Engineer: The target is the anti-sigma factor antagonist from Cytophagales: MEVKFTEEEKNYIISIDGDLDASSSIKLDKVLAKAIGENRNPILVDCNCLDYISSPGIGVFTSHLQECESRNINLILYGMNDKVLKVFRILGLDEIIPITTTKDEAKSRAK

The starting minibinder is: MSKRERILEIFRRVFREILGEDPDEYDLDLAMAGYVLVRNIDDEEEIERILREFVRGMKEIRDNQ

This is the structural model for those sequences.
């Protein structure tokens, strides 16, 4: 699993490639925590190459929600495949974490 | 007892009722997501209802993988 980040205008984009399991979630958590600590806003998470997500992987996103709210940081996920999206929907997390289909939609929602 | 501890206590009870076993380390990691769903709710009956749906979702994911 690889985690990369880029900047596009004001958008801080974190791209995930592979599986989010217990060990790989540590890498994502470090990148996300750093972006939040630097007050990056918006933070867009590119899930187009995210193949699988485990409970630790979901926990990375949910553990940072309160801090994002207090800092007024827009955290938006996009590009999930049907399998990953179904996990979020079954758990009801799509109601509390912004998820869009495309990068353009994520950028538009972040405005 | 903190609200977080109370919510975890409800989660463990509901988990055992629905799945017939105690939650392991991975199940408890996912419990943090359940906490986020109910952290702003005061009504314990509503908290329990939501956590039951959450745990049923965990069971569905487990049964389909």
């Amino acid at each position: 699993m690889e985690v990369k980040f880029t900047e596009e205008e004001k958008n801080y984009i974190i791209s995930i490639d592979g599986d989010l399991d217990a060990s790989s979630s540590i890498k994502l958590d470090k990148v996300l925590a750093k972006a939040i600590g630097e007050n990056r806003n918006p933070i867009l998470v590119d899930c187009n190459c995210l193949d699988y997500i485990s409970s630790p992987g979901i926990g990375v996103f949910t553990s940072h929600l309160q801090e994002c709210e207090s800092r007024n940081i827009n955290l938006i996920l996009y590009g999930m495949n049907d399998k990953v999206l179904k996990v979020f929907r079954i758990l009801g997390l799509d109601e509390i974490i912004p998820i869009t289909t495309t990068k353009d939609e994520a950028k538009s929602r972040a405005k | 007892m903190s609200k977080r501890e109370r919510i975890l206590e409800i989660f463990r009870r509901v988990f055992r009722e629905i799945l017939g076993e105690d939650p392991d380390e991975y199940d408890l990691d996912l419990a943090m997501a359940g906490y986020v769903l109910v952290r702003n709710i005061d009504d314990e009956e509503e908290i329990e209802r939501i956590l039951r749906e959450f745990v049923r979702g965990m069971k569905e994911i487990r049964d389909n993988q």

Analyst: All structures and binding effects here are predictions from modelled interfaces, not measurements.

Engineer: Does the binder replacement Phe54Met strengthen or weaken the complex?

Analyst: It is predicted to weaken it. Phe54, on the binder's third helix, rests against target Leu91. Methionine yields no reliable pose, so its contacts are unknown, but a flexible chain may fit less well than the ring. Phe54 stays.

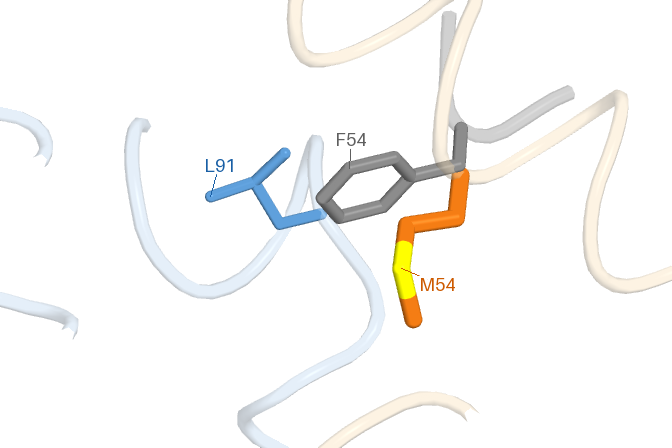
Phe54Met beside target Leu91, with the old side chain gray, the new one orange and target residues blue. The close-ups each come from a single predicted structure, whose polar contacts are dashed; only those that persist from model to model count as bonds in the text.

Engineer: What is your verdict on Phe54Val: help, hindrance or neither?

Analyst: A large predicted hindrance. Again the binder cannot be placed with confidence. Valine may be too short to cover target Leu91, and the starting design remains the running best.

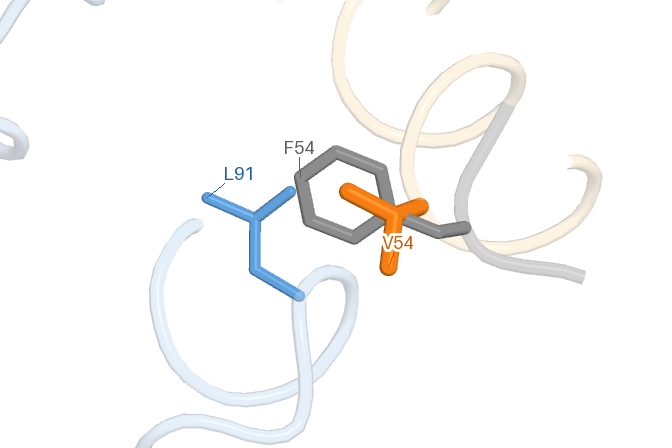
Phe54Val beside target Leu91.

Engineer: Rate Val36Met: helps, hurts or neutral?

Analyst: It helps greatly in the prediction. On the binder's second helix, Val36 touches target Ile96. Methionine keeps that contact and adds target Leu65, suggesting that its longer nonpolar chain spans this hydrophobic patch better. This becomes the running best.

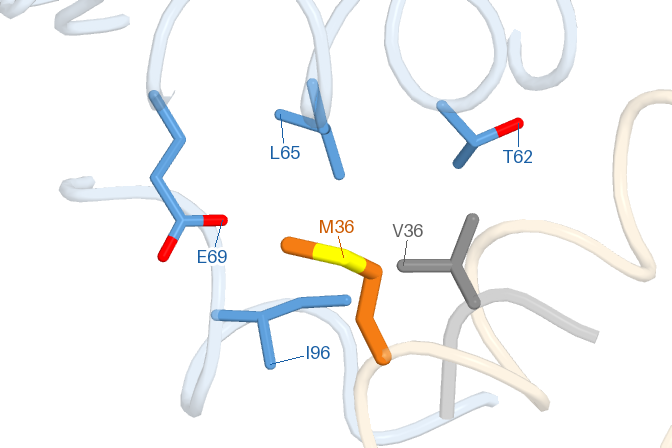
Val36Met with target Thr62, Leu65, Glu69 and Ile96.

Engineer: What is the expected affinity change for Ala33Tyr?

Analyst: A large predicted decrease. Ala33, on the second helix, sets its methyl group against target Thr62. Tyrosine gives no dependable pose, perhaps because there is too little room for a ring. Alanine stays.

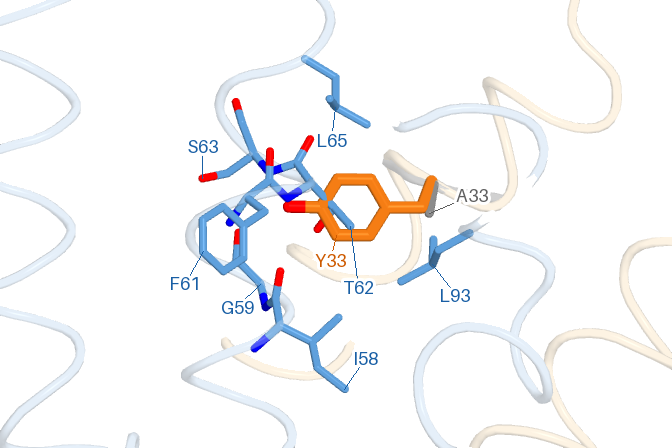
Ala33Tyr laid onto the earlier design's pose, near target Ile58, Gly59, Thr62 and Leu93.

Engineer: Gain, loss or no change from Phe54Val, now with Met36 in place?

Analyst: A large predicted loss. Valine only grazes target Leu91, where phenylalanine packs. Binder Ala33 shifts from target Thr62 to Leu93, while binder Tyr35 and Met36 pick up target Gln66. Those additions apparently cannot make up for the ring, and the replacement is dropped.

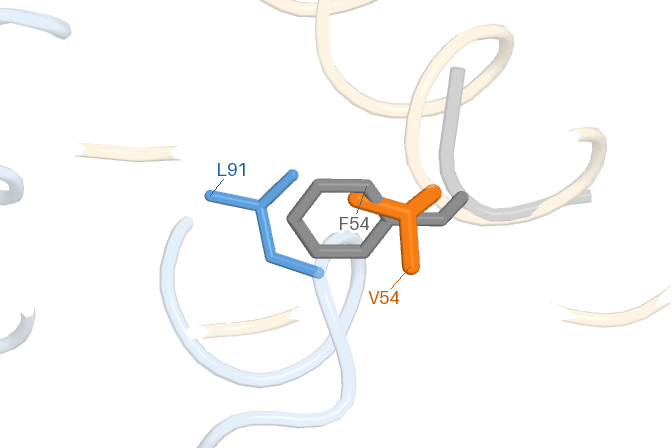
Phe54Val and target Leu91.

Engineer: Does Phe54Trp strengthen or weaken the complex?

Analyst: It sharply weakens the modelled complex. Tryptophan still lies against target Leu91 and even adds a hydrogen bond to its backbone, so the contacts do not explain the result. With methionine and valine also faring worse, the site seems to prefer phenylalanine's particular size and shape. Phe54 stays.

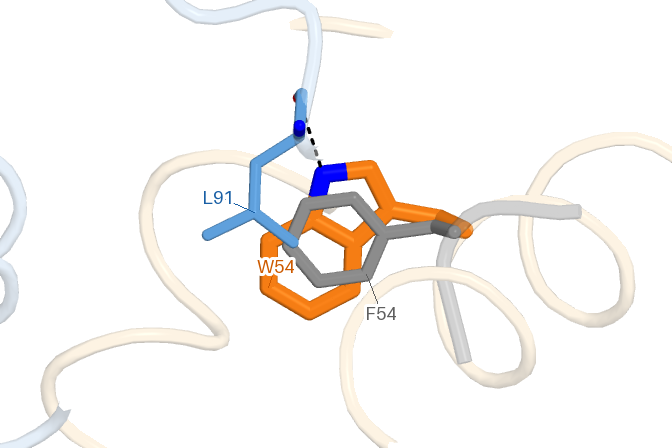
Phe54Trp beside target Leu91.

Engineer: Your verdict on Asp29Asn, Leu30Val and Ile61Phe together: help, hindrance or neither?

Analyst: Neither, really, as predicted. On the second helix, Asn29 keeps target Gly59 and the backbone hydrogen bond to Thr62 but loses Ser63. Val30 keeps target Ile58 but loses Ser55. On the third helix, Phe61 retains target Val87 and trades Ile90 and Leu91 for Ser54, Ser55 and Ile58.

Elsewhere, binder Met36 gains target Gln66 and Glu69, binder Met58 gains target Leu91, and binder Gln65 loses its hydrogen bond to the target's Ile53 backbone. Gains and losses may cancel, and the running best is unchanged.

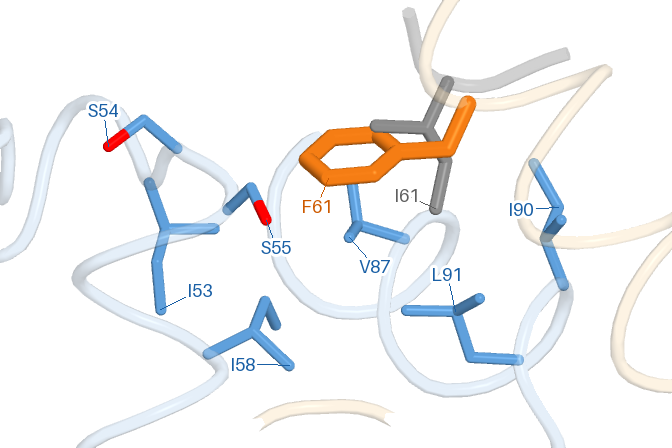
Ile61Phe with target Ser54, Ser55, Ile58, Val87, Ile90 and Leu91.

Engineer: Rate Tyr26Phe, Leu30Gly and Glu60Asp as one step: helps, hurts or neutral?

Analyst: It hurts predicted binding badly. Phe26, on the second helix, keeps target Pro56 and adds Ala22. However, Gly30 loses steady contact with target Ser55 and Ile58, as does the shorter Asp60, on the third helix, with target Ile90. Binder Asp29 also loses target Gly59 and its bond to Thr62, and binder Met36 leaves target Ile96.

Glycine removes packing and tends to destabilize helices, which makes it a suspect, but this step cannot isolate it. None of the three is kept.

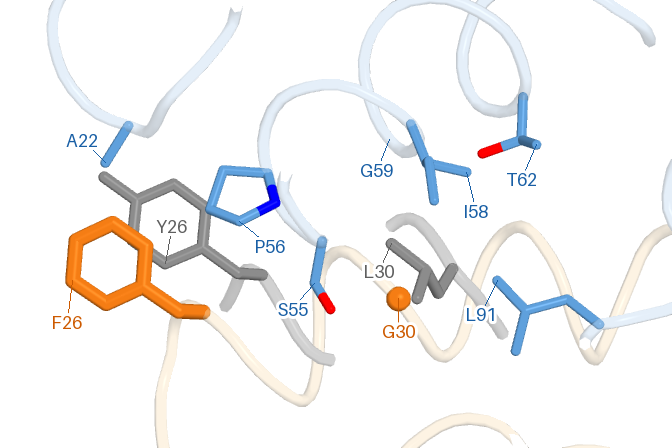
Leu30Gly and Tyr26Phe with target Ala22, Ser55, Pro56 and Ile58.

Engineer: What affinity change is expected for Leu30Gln?

Analyst: A steep decrease is expected. Leucine lies against target Ser55 and Ile58. Glutamine still meets Ile58 and hydrogen-bonds to the Ser55 backbone, while binder Asp29 loses target Gly59. The new bond probably fails to repay the cost of burying a polar amide, and the replacement is dropped.

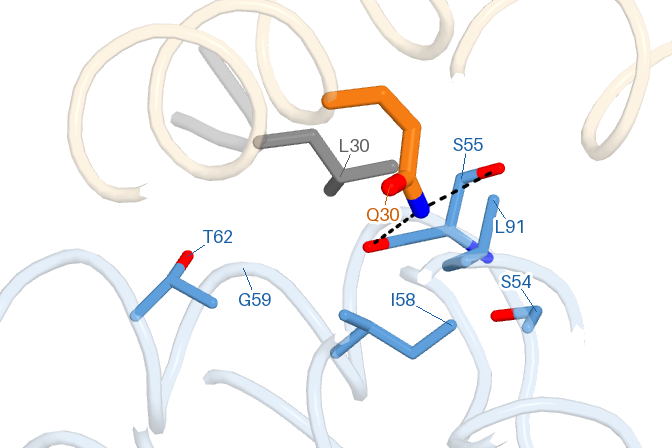
Leu30Gln with target Ser55, Ile58 and Gly59.

Engineer: Gain, loss or no change from Ala33His?

Analyst: A heavy predicted loss. Alanine sits against target Thr62, whereas histidine leaves the pose uncertain. As with tyrosine, crowding is a plausible cause. Alanine stays.

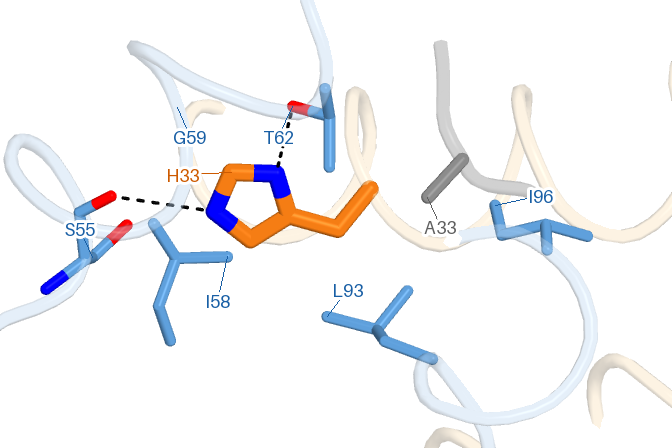
Ala33His with target Ile58, Thr62, Leu93 and Ile96.

Engineer: Does Arg39Glu strengthen or weaken the complex?

Analyst: It is predicted to weaken it greatly. Arg39, in a binder loop, forms a salt bridge with target Glu69. Glutamate gives no trustworthy pose, but reversing the charge would likely turn that attraction into repulsion. Arginine stays.

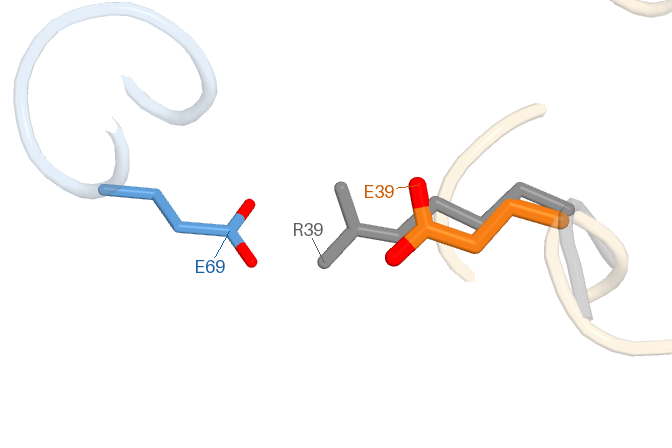
Arg39Glu laid onto the earlier design's pose, beside target Glu69.

Engineer: Your verdict on Tyr26Glu: help, hindrance or neither?

Analyst: Neither, by the prediction. Both side chains touch target Pro56, so that contact seems not to need a ring. Binder Asp29 exchanges target Gly59 and the Thr62 bond for Pro56, binder Ala33 adds target Leu93, and binder Met36 moves from target Ile96 to Gln66. With no clear advantage, the running best keeps tyrosine.

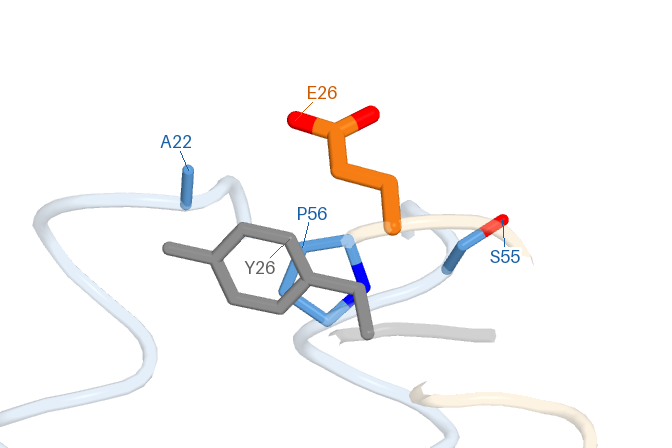
Tyr26Glu with target Ala22, Ser55 and Pro56.

Engineer: Rate Leu30Ile: helps, hurts or neutral?

Analyst: It helps predicted binding. Isoleucine meets target Ser55 and Ile58 just as leucine does, so the contacts alone do not say why. It is similarly nonpolar but branches nearer the backbone, which may fit more snugly. Ile30 joins Met36 in the running best.

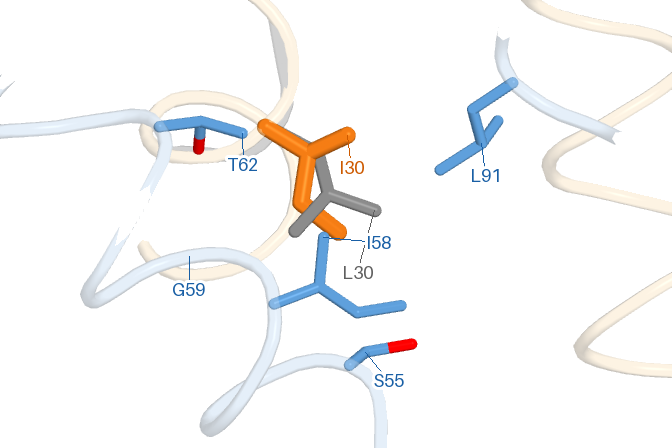
Leu30Ile with target Ser55, Ile58 and Leu91.

Engineer: What is the expected affinity change for Asp29Asn, Ala33Gly and Ile61Val together?

Analyst: A large predicted increase. Asn29 sheds a negative charge while keeping target Gly59, Ser63 and the backbone hydrogen bond to Thr62. Gly33 only brushes target Thr62, Leu93 and Ile96, where alanine presses on Thr62. Val61 holds target Val87 and Ile90 but releases Leu91.

Binder Met32 now reaches target Ser63, binder Tyr35 hydrogen-bonds to target Gln66, and binder Met36 trades target Ile96 for Gln66. Smaller side chains may let the helices settle differently, though no single replacement can take the credit. All three enter the running best.

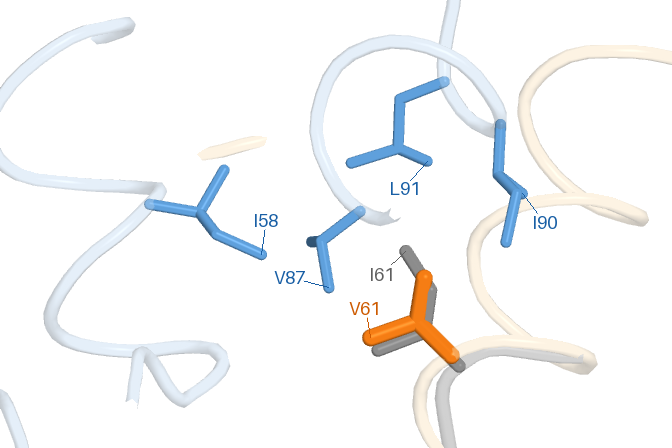
Ile61Val with target Ile58, Val87, Ile90 and Leu91.

Engineer: Gain, loss or no change from Met36Asn?

Analyst: A large computed loss. Methionine spans target Leu65, Gln66 and Glu69, while the shorter, polar asparagine reaches only Leu65. Binder Tyr35 loses its bond to target Gln66, and binder Arg39 its packing against target Glu69, although binder Val61 regains target Leu91. As with valine here, reach seems to matter. Met36 stays.

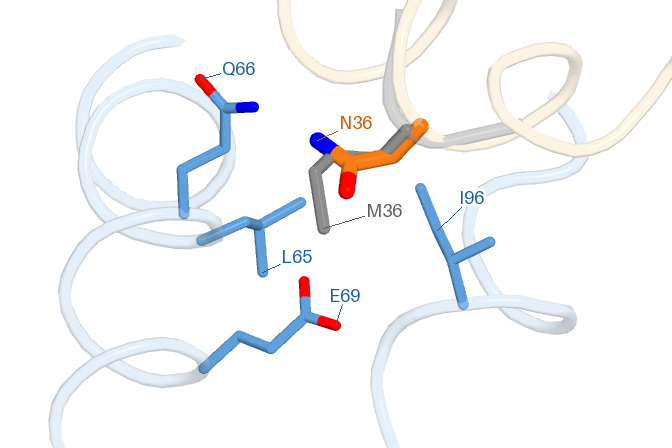
Met36Asn with target Leu65, Gln66, Glu69 and Ile96.

Engineer: Do Met36Ile, Phe54Trp and Glu60Lys together strengthen or weaken the complex?

Analyst: They greatly weaken it in the prediction. Ile36 keeps only target Gln66, Trp54 touches target Leu93 as well as Leu91, and Lys60 rests on target Ile90 as glutamate does. Binder Tyr35, Arg39 and Val61 change contacts as in the previous step. Tryptophan already fares poorly alone, and isoleucine lacks methionine's reach, but the three effects cannot be separated. None is kept.

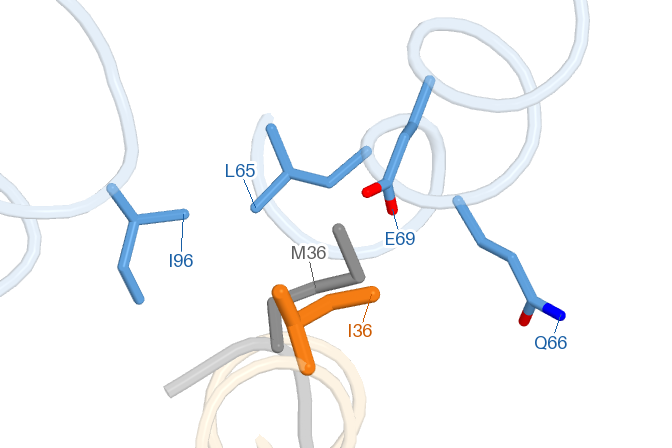
Met36Ile with target Leu65, Gln66, Glu69 and Ile96.

Engineer: Your verdict on Met58Arg: help, hindrance or neither?

Analyst: A major predicted hindrance. Met58, on the third helix, lies against target Leu91. Arginine gives no reliable pose, possibly because its charge is poorly tolerated beside that hydrophobic residue. Methionine stays.

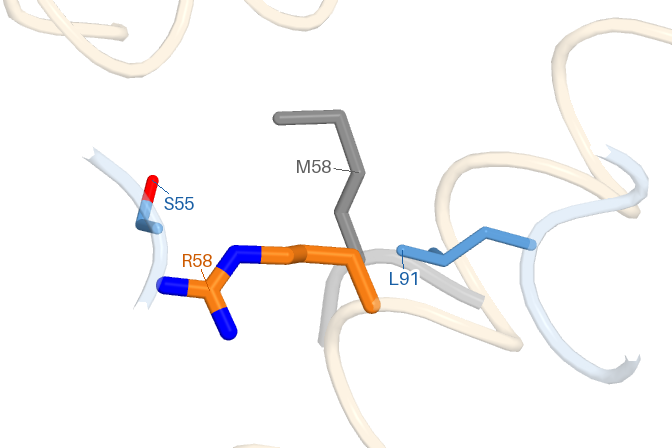
Met58Arg with target Ser55 and Leu91.

Engineer: Which design is best overall?

Analyst: The one carrying Asp29Asn, Leu30Ile, Ala33Gly, Val36Met and Ile61Val. Its interface is modelled with confidence, and it is predicted to bind far better than the start.

Its sequence is: MSKRERILEIFRRVFREILGEDPDEYDLNIAMGGYMLVRNIDDEEEIERILREFVRGMKEVRDNQ

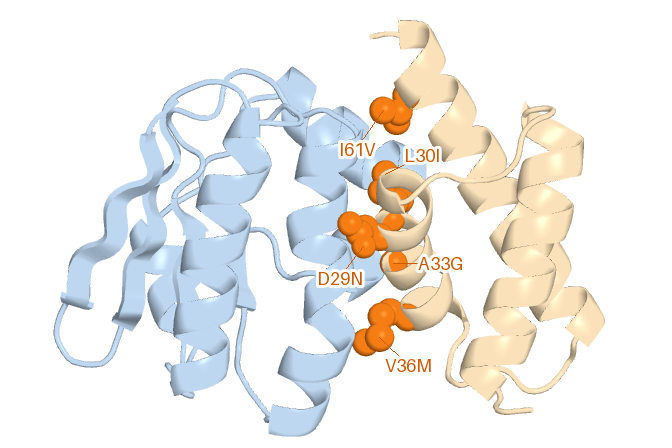
The final complex, with the target pale blue, the binder pale orange and side chains that differ from the start as orange spheres.

Engineer: What does this target want from a binder?

Analyst: The predictions favor nonpolar side chains of closely matched shape: isoleucine at binder position 30 against target Ser55 and Ile58, a long methionine at 36 across target Leu65, Gln66 and Glu69, and phenylalanine at 54 and methionine at 58 on target Leu91. They also favor a positive arginine at 39 opposite target Glu69.

Binder Asn29, Gly33 and Val61 are favored as a set. Hydrogen bonds from binder Arg4 and Tyr35 to target Gln66, and from binder Gln65 to the target's Ile53 backbone, appear in the final model, though their value is untested. Binder position 26 seems tolerant.

The predictions argue against rings at 33, a polar amide at 30, shorter side chains at 36, a negative charge at 39, arginine at 58, and either shrinking or enlarging Phe54. At 30 and 54, they prefer a suitable nonpolar side chain even over one that adds a hydrogen bond.